# A minibinder for a DUF1330 domain-containing protein from Rhodobacterales

Target sequence: MEDEFGQSFVNSPPFHRDGPKRGYWVISIRILDEARYFTYLEAAIDAIDSLGGRMVIRSPEVIVGVGTPKPRLVVVEFGSLADAQKAFEDIAQQTAMLLYEGIAEYDLAIVEGYDDFG

Starting binder: SSAYVALYFLFVFLLVKYLFDPDVDEETKEALEEYFDELRSIFRSGAPEEEFIEVFQEFLELIKEIQEQQ

Predicted starting complex, target first:
Amino acid sequence: MEDEFGQSFVNSPPFHRDGPKRGYWVISIRILDEARYFTYLEAAIDAIDSLGGRMVIRSPEVIVGVGTPKPRLVVVEFGSLADAQKAFEDIAQQTAMLLYEGIAEYDLAIVEGYDDFG
Amino acid sequence: SSAYVALYFLFVFLLVKYLFDPDVDEETKEALEEYFDELRSIFRSGAPEEEFIEVFQEFLELIKEIQEQQ
Repeated sequence: MEDEFGQSFVNSPPFHRDGPKRGYWVISIRILDEARYFTYLEAAIDAIDSLGGRMVIRSPEVIVGVGTPKPRLVVVEFGSLADAQKAFEDIAQQTAMLLYEGIAEYDLAIVEGYDDFG
Repeated sequence: SSAYVALYFLFVFLLVKYLFDPDVDEETKEALEEYFDELRSIFRSGAPEEEFIEVFQEFLELIKEIQEQQ
């Protein structure tokens, strides 16, 4: 059954994106030592680039709607979930050193993108 | 390669550890900063990993000297 205007959403041209769904790191950060953190960040950007990641969100400040999220959010996009997982495995030991050295607190989640418009 | 990225992060970890150590003198910190600039430039350029390793070995000798003085 079509709507009053002659076309349903099922008959609309598809929105699509070629290739697999993207993979993402979603990282929430509290900086403990700014100078050390920003030196690591310079290197992390270089390494993320080399691993095939693209930083798509780098918020200097999070606007809190509800709750107590950490004050910084970074999202890195990879070509697929598997790519995001492999990239994290490659640097997992080094990123754990940041926690042990008291430079930053962070949560890193690895998720697949939602291709809802295709 | 993933091994190359891991080596780069090891370099940065050692750099940050000693660059921000209050017991390391300013001349040594200047040398550490020069290694940061050079090794980061090599990594970003996509030069062969062997070029990075040659300079990294010199950096490790400086780290060893710092450790022996502490």

All structures here were modelled, and each statement about binding is a prediction from the modelled interface, not a measurement.

## The binder's second helix and the target's acidic residues

The first candidate changed F to I at position 36 and R to T at position 44, and was predicted to bind more weakly than the starting design, which remained the reference. Binder F36 had rested against target T39 and E42, whereas isoleucine found no lasting contact. Threonine still touched target D46 but, being uncharged, lost arginine's salt bridge. Either loss could have mattered.

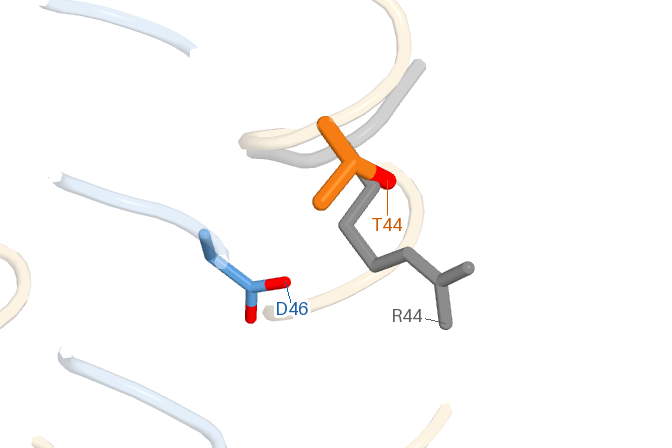
R to T at position 44 beside target D46, with the old side chain gray, the new one orange and target residues blue. In every panel, a dashed line is a polar contact in that particular model; the text goes by what most predictions agree on, which may be fewer bonds.

## The middle of the first helix

Next came F to V at position 9, V to W at position 16 and F to Y at position 43. This candidate scored far below the reference and could not be placed reliably on the target. Binder F9 had lain against target A44, A47, I91 and Q94, V16 against R36, T39 and Y40, and F43 against D46, A47 and S50. Valine may have left a hollow, or tryptophan may have crowded a site that had held something much smaller.

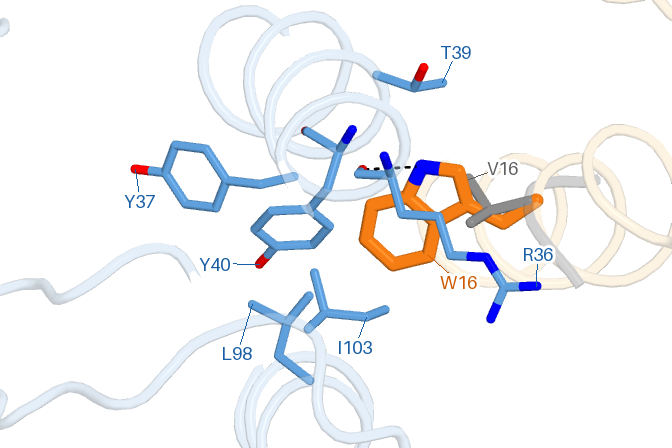
V to W at position 16, with target R36, T39, Y40, L98 and I103.

With Y to V at position 8 and V to L at position 16, predicted binding was much weaker, and the pose was again uncertain. Binder Y8 had covered target A43 and hydrogen-bonded to D46, a bond valine cannot make. Leucine kept position 16 hydrophobic but moved the branch point outward, and its effect could not be separated from the loss of the tyrosine.

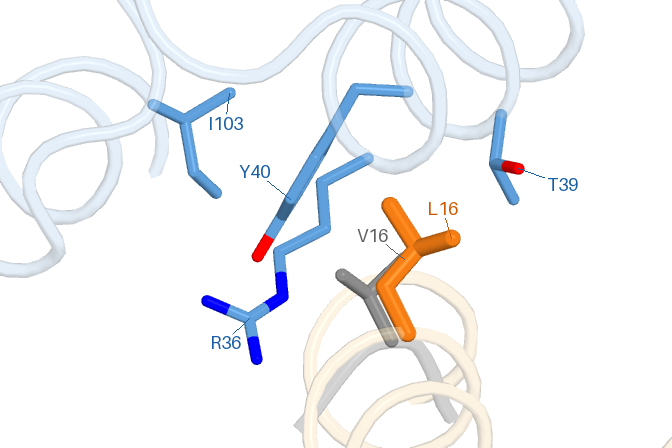
V to L at position 16, laid onto the reference pose near target R36, T39, Y40 and I103.

The pairing of V to I at position 16 with T to N at position 28 scored far above the starting design and became the reference. Binder I16 met the same target residues as valine, R36, T39 and Y40, keeping the branch near the backbone while adding a carbon. Nearby, binder F13 shifted from target E101 toward Y40 and L98, and Y8 gained a hydrogen bond to the backbone of target A43. Position 28 had no stable contact before or after, so a snugger fit at 16 seemed the likelier cause, though neither mutation was tested alone.

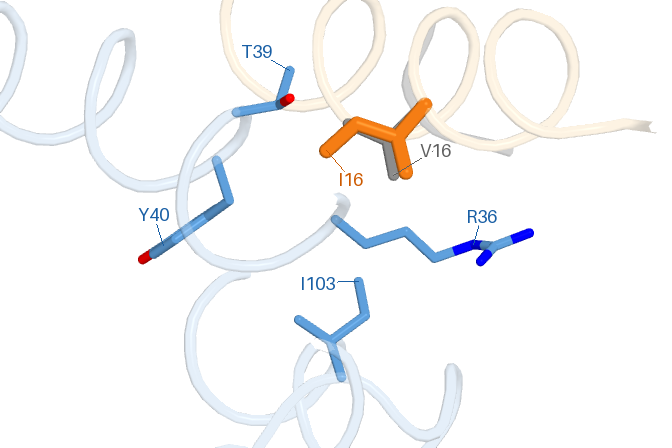
V to I at position 16 among target R36, T39, Y40 and I103.

## The first helix from end to end

A candidate combining S to N at position 2, V to N at position 5 and F to D at position 9 was predicted to bind far more weakly, with no dependable pose. Binder S2 and V5 had only grazed the target, but F9 had sat among target Y40, A44, A47 and Q94. Burying a carboxylate on that largely nonpolar surface would be costly, which made aspartate the main suspect.

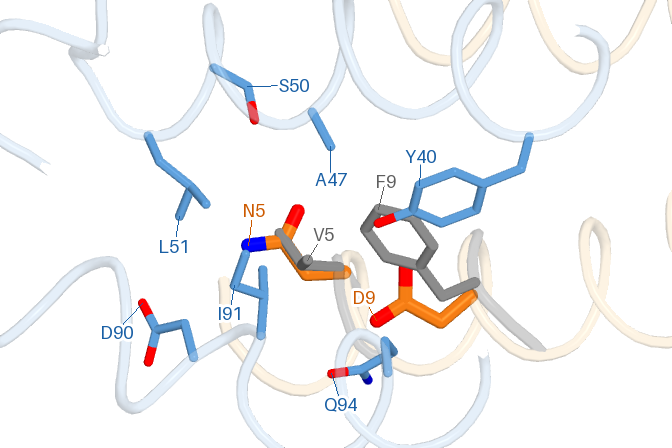
F to D at position 9 and V to N at position 5, overlaid on the reference pose with target Y40, A47, L51, I91 and Q94.

Changing F to Y at position 9 and R to N at position 40 also put the candidate far below the reference, without a trustworthy pose. Tyrosine added a hydroxyl that may have had no room or partner near target A44 and A47. Binder R40 had formed salt bridges with target E42 and D46, which a short, neutral asparagine cannot replace.

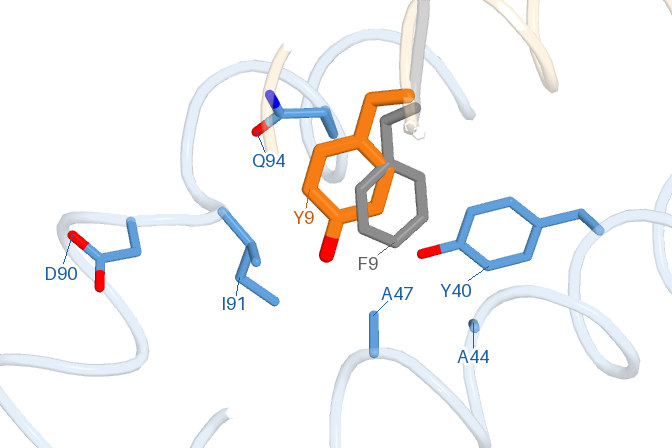
F to Y at position 9, laid onto the reference pose beside target Y40, A44, A47, I91 and Q94.

The mutations L to I at position 15 and F to L at position 20 weakened predicted binding. Position 15 only brushed target T39 with either side chain. Binder L20 kept contact with target A35 and R36 but lost T39 and the backbone hydrogen bond to R36, while F13 slipped off target L98. Leucine probably covered this end of the site less well than a ring.

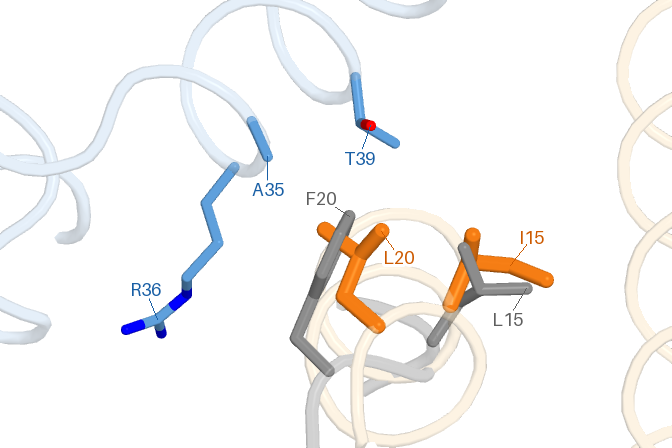
F to L at position 20 and L to I at position 15, with target A35, R36 and T39.

The next candidate carried V to A at position 12, F to L at position 13 and F to R at position 20. It scored far below the reference, and its placement was unreliable. Binder V12 had touched target Y40 and A43, and F13 had spanned Y40, M97, L98 and I103, so both mutations shrank the hydrophobic face. Arginine at 20 may also have been repelled by target R36.

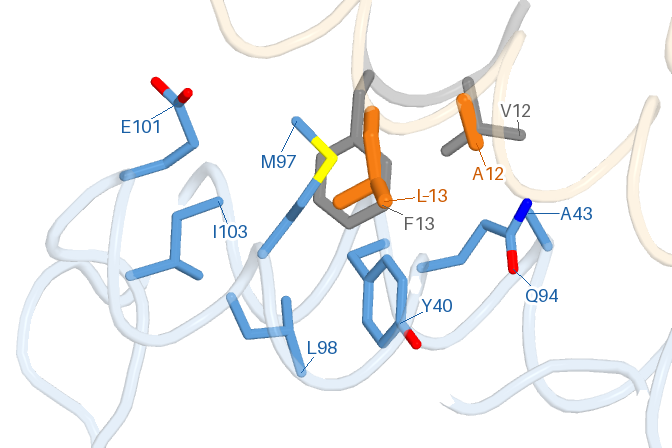
F to L at position 13 and V to A at position 12, with target Y40, A43, M97, L98 and I103.

With F to L at position 9 and F to Y at position 20, the binder was predicted to bind more tightly, and both mutations passed into the new reference. Binder L9 gave up target Y40 and A44, kept A47 and Q94, and picked up I91. Binder Y20 preserved the old ring's contacts and added hydrogen bonds to target T39 and the backbone of A35. Toward the start of the helix, binder S2 and V5 settled against target D90 and A47, respectively. The gain could have come from the new hydrogen bonds, the reseating around leucine, or both.

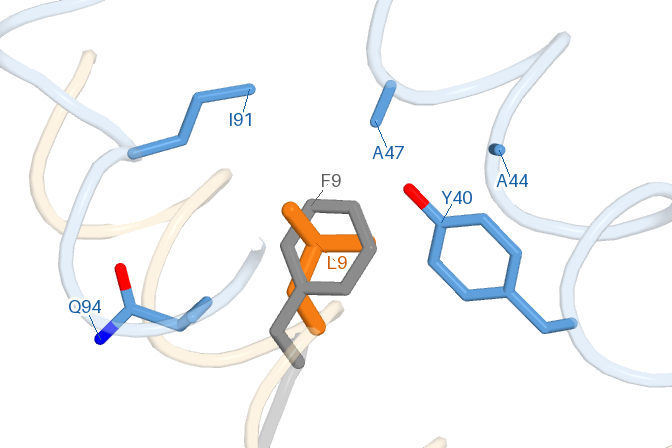
F to L at position 9 among target Y40, A44, A47, I91 and Q94.

A candidate with V to L at position 12 and F to H at position 13 scored below this reference. Binder L12 reached target Y40 as well as A43. Binder H13 hydrogen-bonded to target E101 and the backbone of Q94 but lost I103, and Y20 lost its bond to target A35. The new polar contacts may not have repaid the cost of burying histidine beside target M97 and L98.

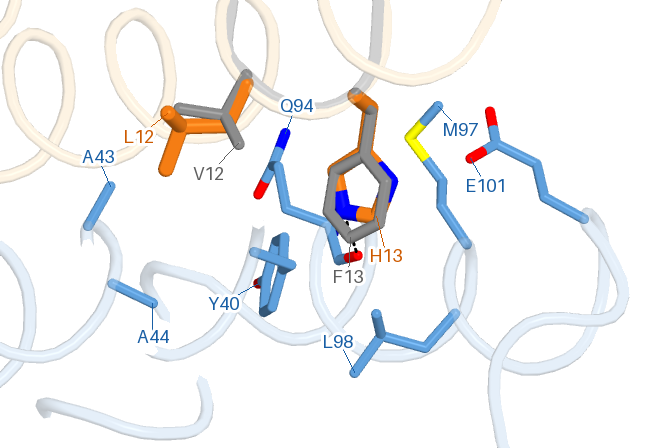
F to H at position 13 and V to L at position 12, with target Y40, A43, Q94, M97, L98 and E101.

## The hydrophobic face and its borders

Predicted binding became much weaker with V to N at position 5, L to A at position 15 and F to Y at position 36. Binder N5 hydrogen-bonded to target S50 and stayed on L51 but left A47. Binder Y36 bonded to the backbone of target T39 while losing E42, and position 15 had no persistent contact either way. These modest exchanges did not explain so large a drop.

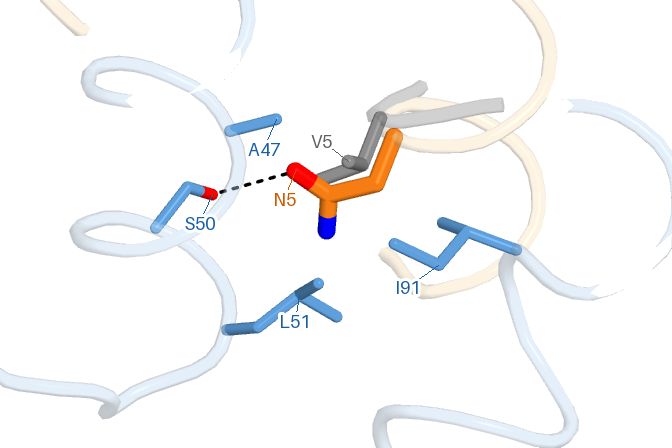
V to N at position 5 near target A47, S50, L51 and I91.

The combination of Y to A at position 8 and F to L at position 13 fell far below the reference and gave no credible pose. Alanine removed the ring over target A43 and the hydrogen bond to D46. Leucine offered less reach across the patch formed by target Y40, M97, L98 and I103. Losing both rings probably left too little to hold the helix in place.

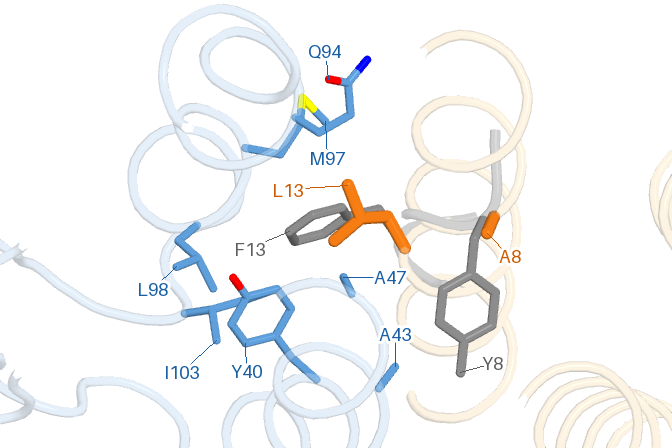
F to L at position 13 and Y to A at position 8, overlaid on the reference pose with target Y40, A43, M97, L98 and I103.

Another candidate took L to F at position 9, F to W at position 36 and R to N at position 40, and was predicted to bind far more weakly. Binder F9 regained target Y40 and A44, and W36 kept the contacts with target T39 and E42. However, binder N40 lost the salt bridges to target E42 and D46, and Y8 also let go of D46. Since phenylalanine at 9 had served in earlier references, the abandoned acidic residues offered the more persuasive explanation.

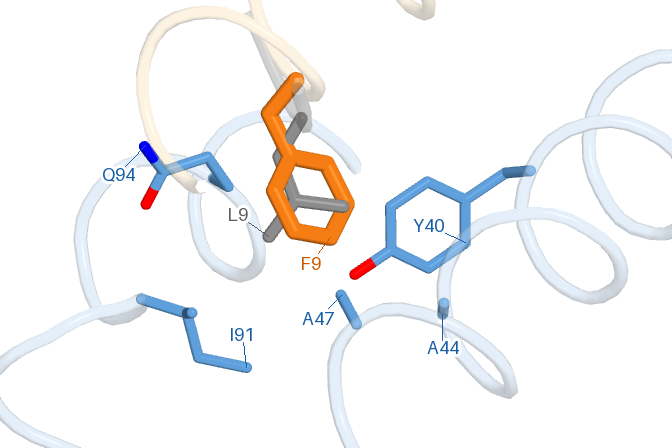
L to F at position 9, with target Y40, A44, A47, I91 and Q94.

The set of S to A at position 2, V to A at position 5 and F to M at position 13 scored about level with the reference and was not carried forward. The alanines kept the existing contacts, position 2 with target D90 and position 5 with A47 and L51. Binder M13 lost target Q94 and I103 but held Y40, M97 and L98, suggesting that a long, flexible hydrophobic chain could stand in for the ring.

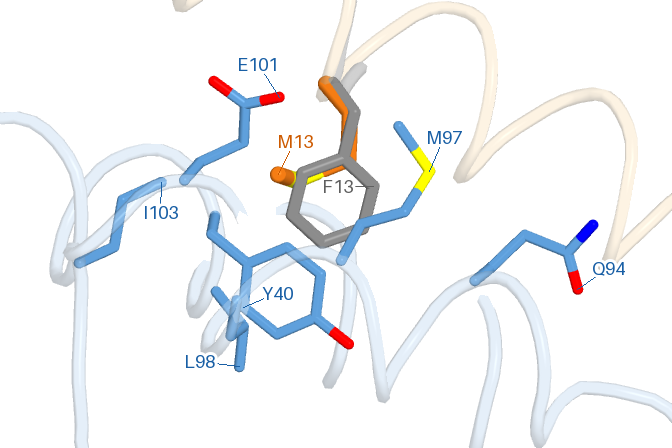
F to M at position 13 beside target Y40, Q94, M97, L98 and I103.

Then came V to A at position 5, A to R at position 6 and L to N at position 10. This candidate was predicted to bind more tightly and became the reference. Binder A6 and L10 had hardly reached the target. Now R6 lay along target D90 and Q94 and hydrogen-bonded to the D90 backbone, while N10 hydrogen-bonded to Q94. Binder A5 retained only target L51, and Y20 lost its bond to target A35. Polar side chains suited this polar rim and plausibly supplied the gain, although no mutation was isolated.

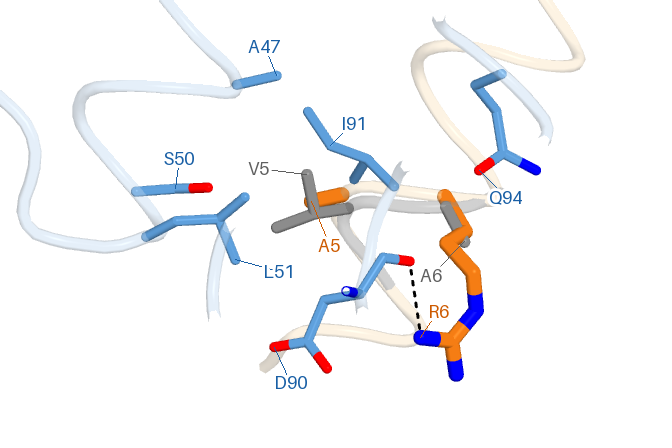
V to A at position 5 and A to R at position 6, with target A47, L51, D90 and Q94.

Introducing A to Y at position 5 and F to P at position 13 gave a candidate that scored far below the new reference. Binder Y5 reached only target L51, as alanine had. Binder P13 kept target M97 but lost Y40, Q94, L98 and I103, and proline also tends to disrupt a helix. A new salt bridge from binder R6 to target D90 evidently did not compensate.

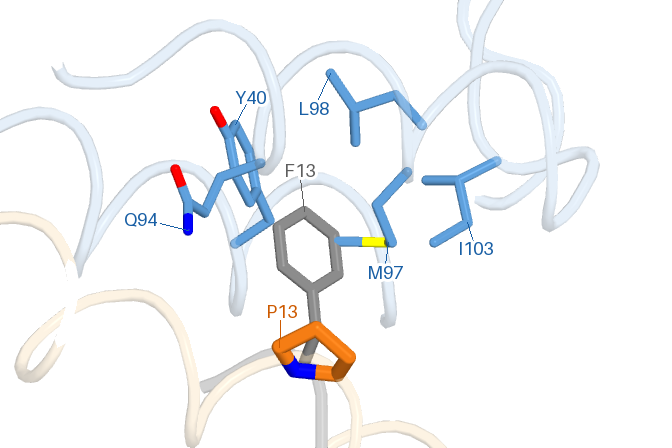
F to P at position 13, with target Y40, Q94, M97, L98 and I103.

Much weaker binding was predicted for L to F at position 9, N to I at position 10 and I to A at position 16. Binder F9 again reached target Y40 and A44, but I10 could not hydrogen-bond to target Q94. Binder A16 lost target Y40 despite gaining a backbone hydrogen bond to R36, and F13 drew away from target Y40, Q94 and L98. The smaller side chain at 16 may have loosened this whole hydrophobic cluster.

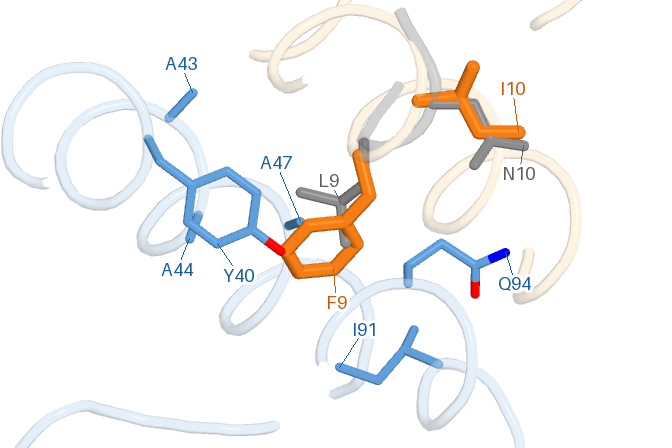
L to F at position 9 and N to I at position 10, with target Y40, A44, A47, I91 and Q94.

## The second helix beside target D46

A candidate with F to M at position 43 and R to Y at position 44 scored far below the reference. Binder M43 kept target D46 but no longer covered A47 and S50. Binder Y44 scarcely reached D46 and could not form the salt bridge. Reduced coverage and lost charge pairing probably both contributed.

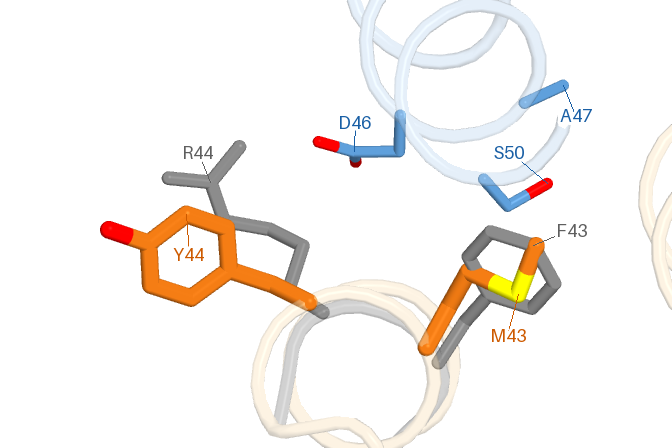
F to M at position 43 and R to Y at position 44, near target D46, A47 and S50.

## The complete interface

The best design was the reference that introduced R6 and N10, and it also carried A5, L9, I16, Y20 and N28. It was predicted to bind far more tightly than the starting design, with a confidently modelled interface.

Final binder: SSAYARLYLNFVFLLIKYLYDPDVDEENKEALEEYFDELRSIFRSGAPEEEFIEVFQEFLELIKEIQEQQ

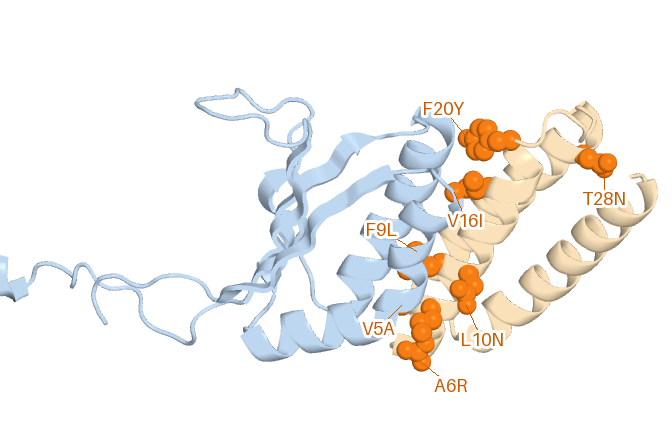
The whole final complex, with the target pale blue, the binder pale orange and side chains that differ from the start as orange spheres.

The predictions favored a hydrophobic stripe along the binder's first helix, bordered by polar partners. Binder position 9 suited leucine or phenylalanine against target A47 and Q94, and position 12 suited valine over target A43. Position 13 called for phenylalanine, or possibly methionine, across target Y40, M97 and L98. Position 16 did best with isoleucine against target R36, T39 and Y40.

Around that stripe, the models favored binder Y8 bonding to target D46, Y20 bonding to target T39, and R6 and N10 along target D90 and Q94. Alanine sufficed at binder position 5. On the second helix, they favored phenylalanines at 36 and 43, with arginines at 40 and 44 facing the target's acidic E42 and D46.

Because mutations always came in groups, the warnings are inferences. The predictions argued against polar residues at binder positions 9 and 13, proline within the first helix, a much larger or smaller side chain at 16, loss of the rings at 8 and 20, and removal of either second-helix arginine. Extra hydrogen bonds alone did not ensure tighter predicted binding.